# Minibinder designs against heat shock protein STI

The target was heat shock protein STI from Triticinae.

Target sequence: MEIKQLEDDNFVKERVSDLKRQADEAFKKQGYLNASVLYTQALKMDNFDAKLLSNRSLCWLRMGDGQRAFDDAAKCKRLRPKWAKAHYRQGAALMFMKEYMLRIPHSRVV

Starting binder sequence: MSREEVEEEIEELIESLEQSDNPILIPVLMLLRAALSGDKELVEEIAAELKERFPGDEDAEDYEEFVEDLLEAMERRGSS

This is the structural model for those sequences.
Amino acid sequence: MEIKQLEDDNFVKERVSDLKRQADEAFKKQGYLNASVLYTQALKMDNFDAKLLSNRSLCWLRMGDGQRAFDDAAKCKRLRPKWAKAHYRQGAALMFMKEYMLRIPHSRVV
Amino acid sequence: MSREEVEEEIEELIESLEQSDNPILIPVLMLLRAALSGDKELVEEIAAELKERFPGDEDAEDYEEFVEDLLEAMERRGSS
Repeated sequence: MEIKQLEDDNFVKERVSDLKRQADEAFKKQGYLNASVLYTQALKMDNFDAKLLSNRSLCWLRMGDGQRAFDDAAKCKRLRPKWAKAHYRQGAALMFMKEYMLRIPHSRVV
Repeated sequence: MSREEVEEEIEELIESLEQSDNPILIPVLMLLRAALSGDKELVEEIAAELKERFPGDEDAEDYEEFVEDLLEAMERRGSS
């Protein structure tokens, strides 16, 4: 196994990677809002990172926001139409919205 | 997004997957179709086959996440 560490001098790439790590940590603690904020900050620095969009889509899905999950997944798929994760992020969001709309909000009627 | 728009997007996604020549997308199509039909056992069977064929593959682990989301959505569908 080769470990290739190039000091790329790409400040943006390292900053984005650090923000992503922080967002992942927040996600593991079920801090989905915090994670989404951190992913959003990273996306402001790299507007077309499909991995960031995929991760933020999941955050929205975990918070129950199927529409935002779908929007991020659709952008991810447009950027990487051959990436399997882009497609199933979109599928998961659509399935969530489909089942959410089918649920009847009645609790205990009797 | 309206219910009709969601259904249209699902149909478009399926058509896109069907027309793709990328074999890595075949499991996505199979899982979506199984979930739409309400066949939880098939969803779980496909997931098990992916994990068995590609142990340690990153895509196989990502499919487990997708499967969990599909199964959760199917549980919320109800019987109606």

Every structure here was predicted, and every outcome was inferred from those predictions rather than measured.

## Design 1: Ala35→Val and Glu65→Gln

With Ala35→Val and Glu65→Gln, the binder underperformed the starting sequence in silico. Val35, on helix 2, settled against the target's Met95, which alanine had only grazed. On helix 4, Glu65 had formed a salt bridge with target Arg89, whereas neutral Gln65 merely brushed target Arg62. Losing the charge pair may have outweighed the added packing, though the edits were not separated. The starting sequence remained the incumbent.

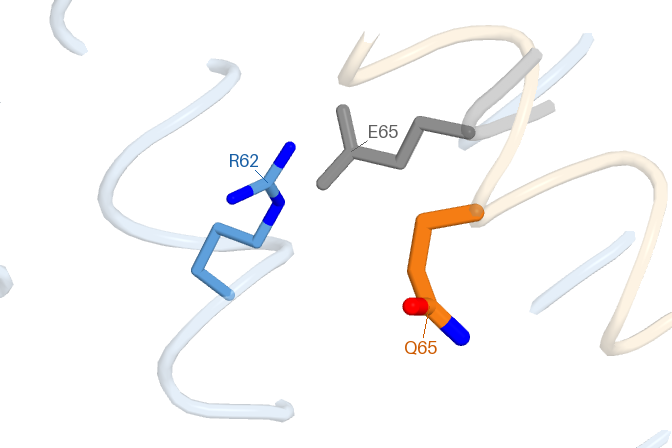
Glu65→Gln is shown near target Arg62, with the old binder laid onto the new pose, the old side chain gray, the new one orange and the target's residues blue. The close-ups each come from a single predicted structure, whose polar contacts are dashed; the text follows the consensus of the predictions, so the two can differ.

## Design 2: Asp62→Lys

Asp62→Lys underperformed the incumbent by a wide margin in silico and was dropped. Asp62, on helix 4, had lain against the target's Lys85 and Tyr88 and formed a salt bridge with Lys85. Lysine still touched both residues but could not make the bridge. Putting a positive charge beside another probably turned an attraction into a repulsion.

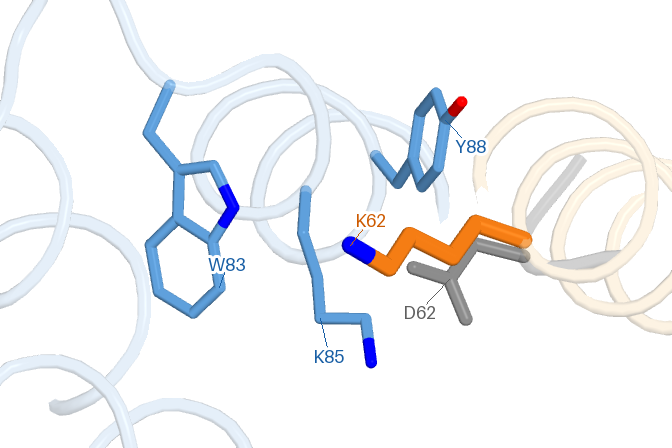
Asp62→Lys is shown with target Trp83, Lys85 and Tyr88.

## Design 3: Ala73→Phe

The design carrying Ala73→Phe outperformed the incumbent in silico. From helix 4, alanine had reached only the target's Met95, while the phenyl ring spread across Ala92, Met95, Phe96 and Glu99. Binder Glu65 also gained contact with target Leu58. The larger side chain probably covered a mostly hydrophobic patch that alanine had left open. This design became the incumbent.

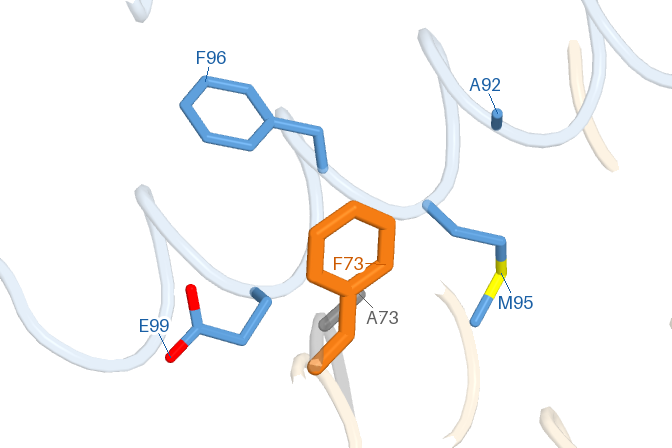
Ala73→Phe is shown with target Ala92, Met95, Phe96 and Glu99.

## Design 4: Glu9→Asp and Leu17→Phe

Together, Glu9→Asp and Leu17→Phe underperformed severely in silico, and neither was kept. In the incumbent's helix 1, Glu9 had rested on the target's Phe70 and Leu94, and Leu17 on its His87. The edited binder could not be placed reliably, so its contacts were unknown. Aspartate offers less nonpolar length than glutamate, and phenylalanine needs more room than leucine, so either edit could have unsettled the interface.

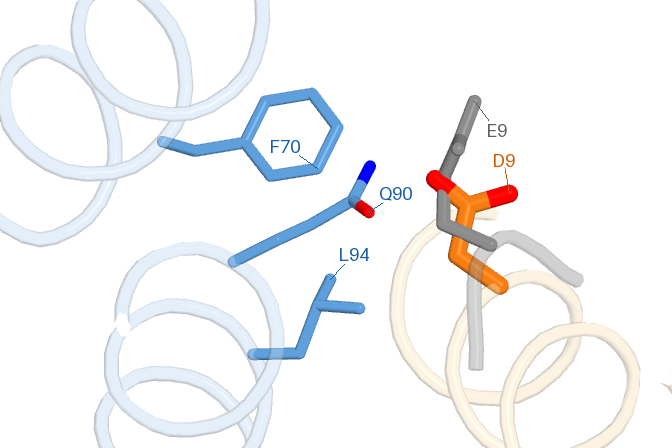
Glu9→Asp is shown with target Phe70, Gln90 and Leu94.

## Design 5: Ser2→Met and Arg76→Gln

Combining Ser2→Met with Arg76→Gln left the binder level with the incumbent in silico. Ser2, in the N-terminal loop, had skimmed the target's Met101, and methionine found no lasting partner. On helix 4, a backbone hydrogen bond between Arg76 and target Arg103 gave way to contact between Gln76 and target Tyr100. Either both changes mattered little or they offset each other, and the incumbent stayed.

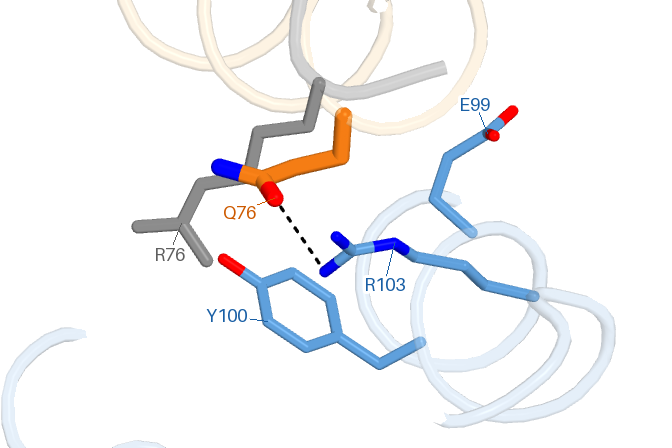
Arg76→Gln is shown with target Glu99, Tyr100 and Arg103.

## Design 6: Glu65→Gln and Phe66→Trp

The helix 4 pair Glu65→Gln and Phe66→Trp underperformed in silico and was discarded. Glu65 had touched the target's Leu58 and formed salt bridges with its Arg62 and Arg89, but Gln65 only grazed Arg62 and Tyr88. Phe66 had lain against target Tyr88 and Ala92; Trp66 instead met Ala84, Lys85 and Tyr88, with a backbone hydrogen bond to the tyrosine. Binder Asp62 and Tyr63 both lost interactions with that tyrosine.

As in Design 1, removing the charge at position 65 was a plausible cost, but the bulky indole could also have disturbed its neighbors.

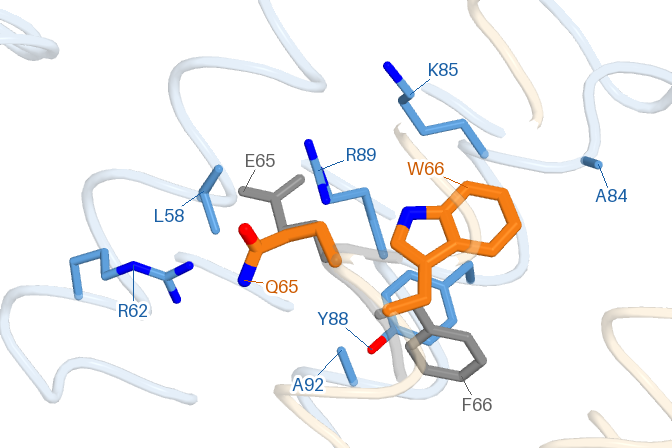
Phe66→Trp and Glu65→Gln are shown with target Leu58, Arg62, Ala84, Lys85, Tyr88, Arg89 and Ala92.

## Design 7: Met1→Tyr and Arg77→Lys

Met1→Tyr with Arg77→Lys underperformed the incumbent in silico. Met1 had nestled against the target's Phe70 and Met97 and made a backbone hydrogen bond to its Gln67. Tyrosine touched all of these, but hydrogen-bonded to target Asp71 instead. On helix 4, Lys77 met target Glu99 more fully than arginine had, while coming close to the like-charged target Lys98. The lost backbone bond or the charge repulsion might have been responsible. Neither edit was carried forward.

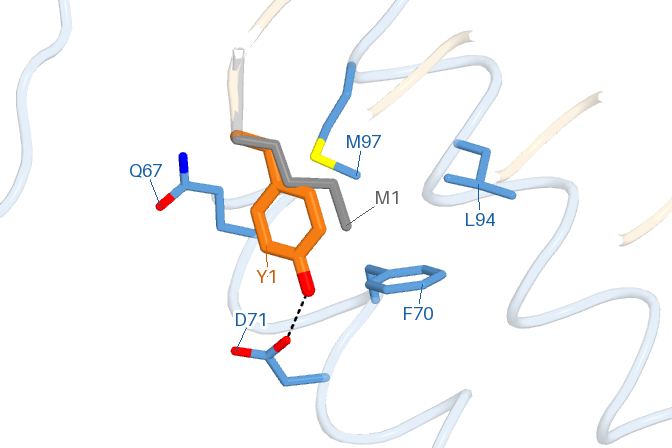
Met1→Tyr is shown with target Gln67, Phe70, Asp71, Leu94 and Met97.

## Design 8: Ser2→Phe

In silico, Ser2→Phe performed on a par with the incumbent and was not adopted. Despite its size, phenylalanine made only the same glancing contact with the target's Met101 as serine. Along with Design 5, this suggested that the loop position was poorly placed to bury a hydrophobic side chain.

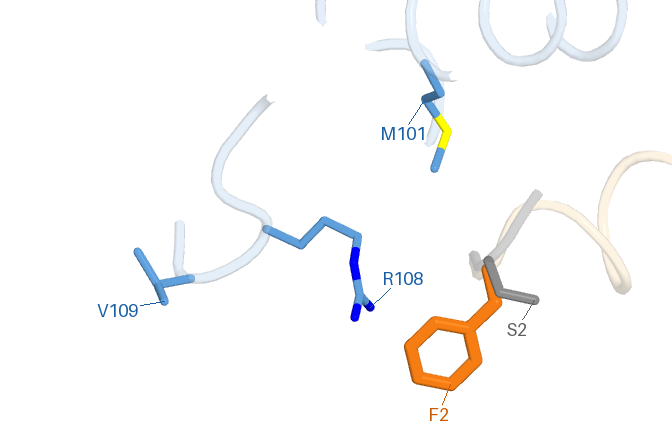
Ser2→Phe is shown with target Met101, Arg108 and Val109.

## Design 9: Met1→Ile

On its own, Met1→Ile underperformed in silico, so methionine stayed. Isoleucine touched the target's Gln67, but lost both the backbone hydrogen bond to it and the packing against target Phe70 and Met97. A shorter, branched side chain probably could not reach the surface that flexible methionine had covered. The tyrosine in Design 7 had lacked the same hydrogen bond, hinting that it mattered too.

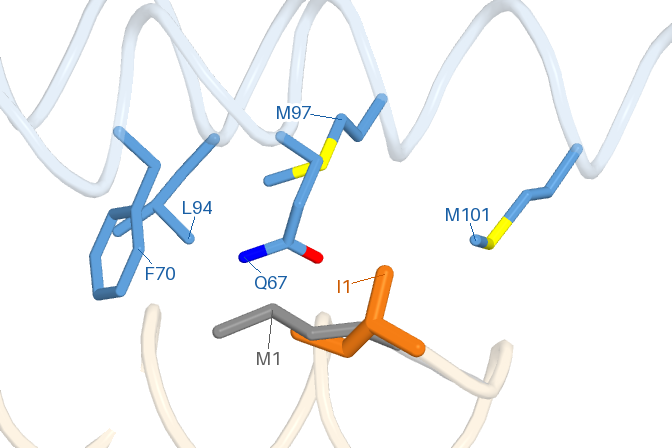
Met1→Ile is shown with target Gln67, Phe70, Leu94, Met97 and Met101.

## Design 10: Asp69→Glu and Phe73→Met

A binder with Asp69→Glu and Phe73→Met roughly matched the incumbent in silico and did not replace it. Glu69 gave up aspartate's salt bridge with the target's Arg62 for faint contacts in the same area. Met73 still covered target Ala92, Met95 and Phe96, exchanging Glu99 for Leu61. Elsewhere, binder Arg76 approached the like-charged target Arg103, while binder Leu32 and Glu65 lost contact with target Gly91 and Leu58, respectively. The patch under position 73 seemed to accept a large nonpolar side chain without a ring, although the paired edit left this uncertain.

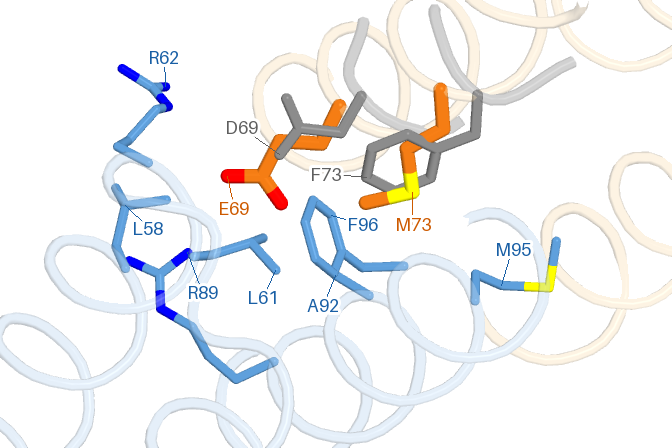
Phe73→Met and Asp69→Glu are shown with target Leu58, Leu61, Arg62, Arg89, Ala92, Met95 and Phe96.

## Design 11: Leu32→Ile and Phe66→Met

With Leu32→Ile and Phe66→Met, the binder outperformed the incumbent in silico. On helix 2, Leu32 had sat against the target's Gly91, whereas Ile32 lightly touched His87, Gly91 and Met95. On helix 4, Met66 kept phenylalanine's contact with target Tyr88 and traded Ala92 for Ala84.

Binder Glu7, Val28 and Ala35 gained packing against target Lys98, Ala84 and Met95, respectively. Binder Asn22 and Asp62 lost hydrogen bonds to target Lys82 and Tyr88, and binder Leu36 drew away from target Lys98. The helices may have seated more comfortably, but neither edit could be credited alone. Both were carried forward in the new incumbent.

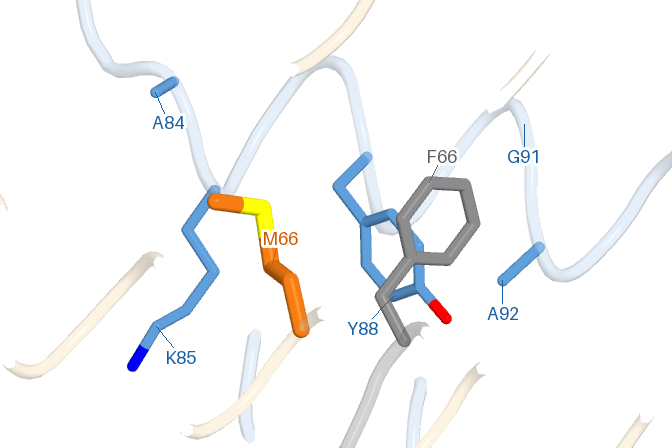
Phe66→Met is shown with target Ala84, Lys85, Tyr88, Gly91 and Ala92.

## Design 12: Val6→Ala and Lys51→Val

The binder edits Val6→Ala and Lys51→Val underperformed heavily in silico and were rejected. Val6, on helix 1, had fitted among the target's Leu94, Met97, Lys98 and Met101, while alanine only skimmed Leu94, Met97 and Lys98. Position 51, on helix 3, stayed clear of the target with either side chain. Binder Glu7 lost its salt bridge to target Lys98, and binder Glu9 and Met66 lost contact with target Phe70 and Ala84. The contacts pointed toward position 6, without excluding an effect of Val51 on the binder's fold.

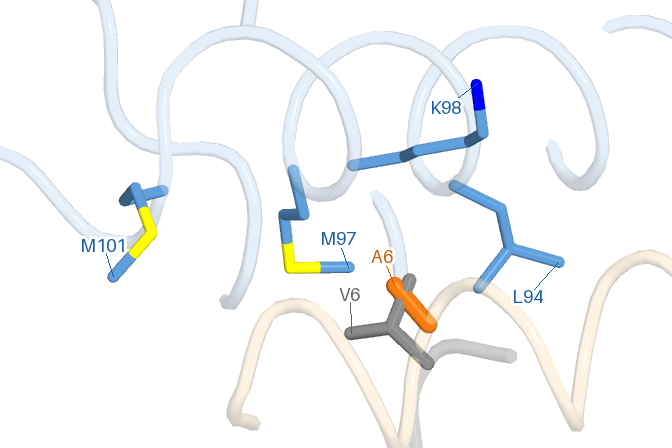
Val6→Ala is shown with target Leu94, Met97, Lys98 and Met101.

## Design 13: Arg77→Lys

Arg77→Lys alone made no clear difference in silico, and arginine was retained. Both positive side chains lay against the target's Glu99, although binder Met66 lost contact with target Ala84. This shifted suspicion in Design 7 toward Met1→Tyr, with the caveat that the incumbent had changed since then.

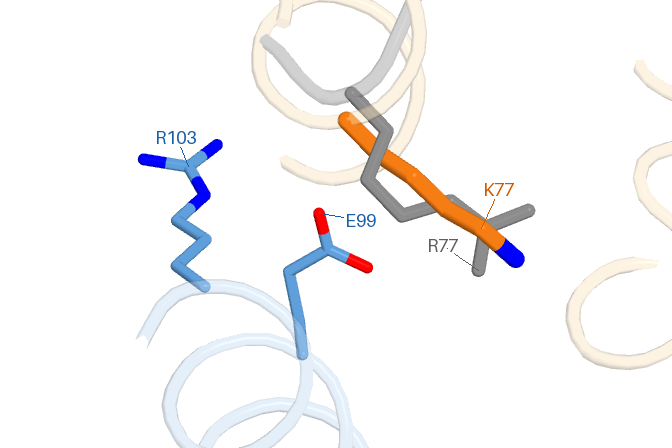
Arg77→Lys is shown with target Glu99 and Arg103.

## Design 14: Val6→Ala

By itself, Val6→Ala underperformed the incumbent by a large margin in silico. Of valine's partners on the target, alanine kept only Lys98, losing Leu94, Met97 and Met101. Again, the salt bridge from binder Glu7 to target Lys98 and the contact from binder Glu9 to target Phe70 disappeared. New contacts from binder Met1 to target Leu94 and binder Ile10 to target Met95 did not compensate.

This edit was therefore enough to account for Design 12. Valine's methyl groups probably anchored the start of helix 1, and valine was kept.

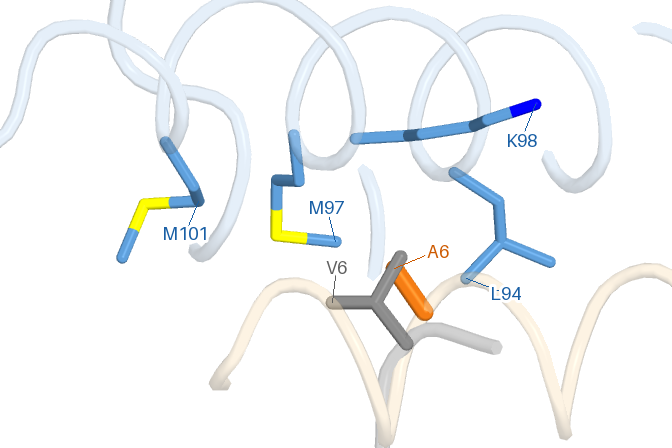
Val6→Ala is shown with target Leu94, Met97, Lys98 and Met101.

## Design 15: Val28→Ile

The helix 2 edit Val28→Ile underperformed in silico and was set aside. Isoleucine met the same target residues as valine, Ala84, His87 and Tyr88, so its own contacts did not explain the result. However, binder Met66 lost contact with target Ala84, and binder Asp69 with target Tyr88. The extra carbon may have crowded helix 4, a cost that a new salt bridge from binder Glu58 to target Lys51 apparently did not repay.

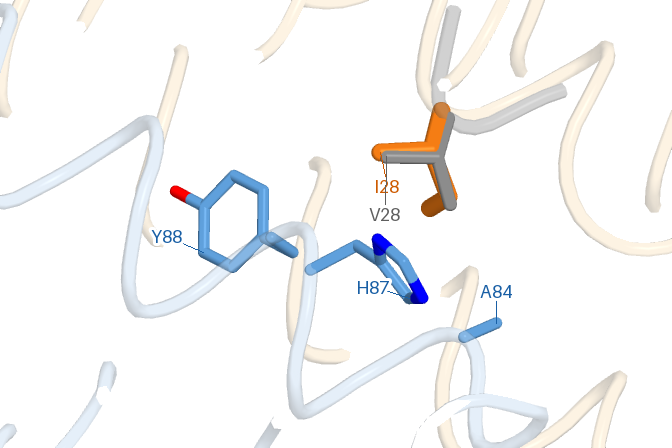
Val28→Ile is shown with target Ala84, His87 and Tyr88.

## Design 16: Glu9→Leu and Val28→Ile

Paired with Glu9→Leu, Val28→Ile again underperformed in silico, leaving the incumbent in place. Leu9 rested on the target's Phe70 and Leu94 as glutamate had, and Ile28 kept valine's partners. Binder Tyr63 gained contact with target Ala84 as binder Met66 lost it, and the hydrogen bonds from binder Met1 to target Gln67 and binder Asp62 to target Trp83 vanished. Since Ile28 had underperformed alone, all that could be said of Leu9 was that it did not rescue the design.

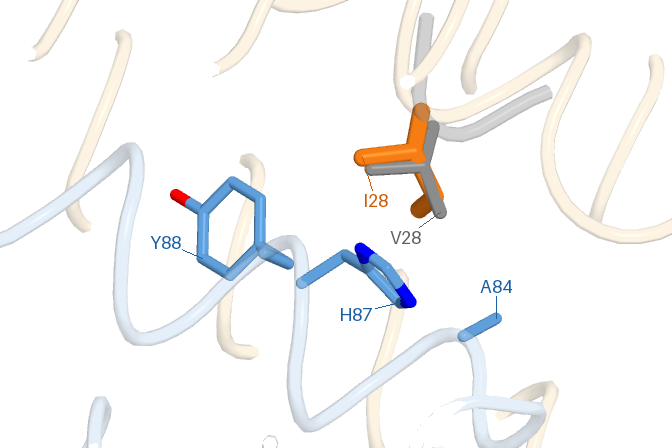
Val28→Ile is shown with target Ala84, His87 and Tyr88.

## Final design and what the target favored

The best binder overall was Design 11, carrying Leu32→Ile, Phe66→Met and Ala73→Phe. It outperformed the starting sequence in silico, and its interface was predicted with confidence.

Final binder sequence: MSREEVEEEIEELIESLEQSDNPILIPVLMLIRAALSGDKELVEEIAAELKERFPGDEDAEDYEEMVEDLLEFMERRGSS

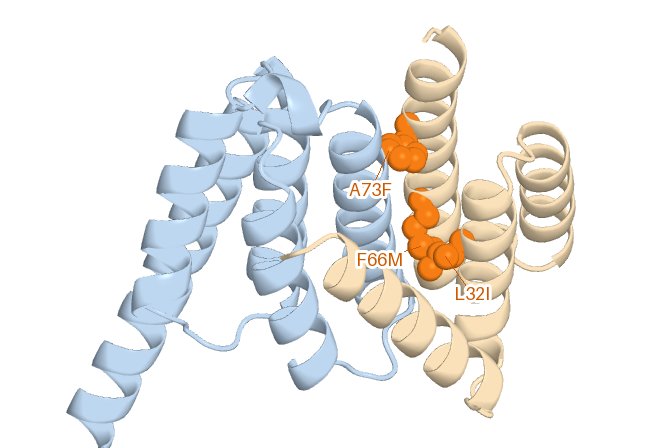
The whole final complex is shown with the target pale blue, the binder pale orange and the side chains that differ from the start as orange spheres.

The predictions favored nonpolar side chains sized to their sites. Binder Val6 held the target's Leu94, Met97, Lys98 and Met101, with flexible Met1 reaching target Phe70 and Met97. Binder position 73 suited a large hydrophobic residue over target Met95 and Phe96, either phenylalanine or possibly methionine. Around target Ala84, His87 and Tyr88, compact Val28 was preferred, and Met66 did well in combination with Ile32.

They also favored acidic residues on helix 4 facing the target's positive charges. The evidence was strongest for binder Asp62 opposite Lys85, and less direct for binder Glu65 opposite Arg89. Binder Asp69 paired with target Arg62, though that bridge seemed less essential.

The predictions argued most strongly against lysine at binder position 62, alanine at position 6, and Asp9 combined with Phe17. Isoleucine at position 1 or 28 was also disfavored, while added bulk at position 2 and lysine at position 77 brought no predicted gain.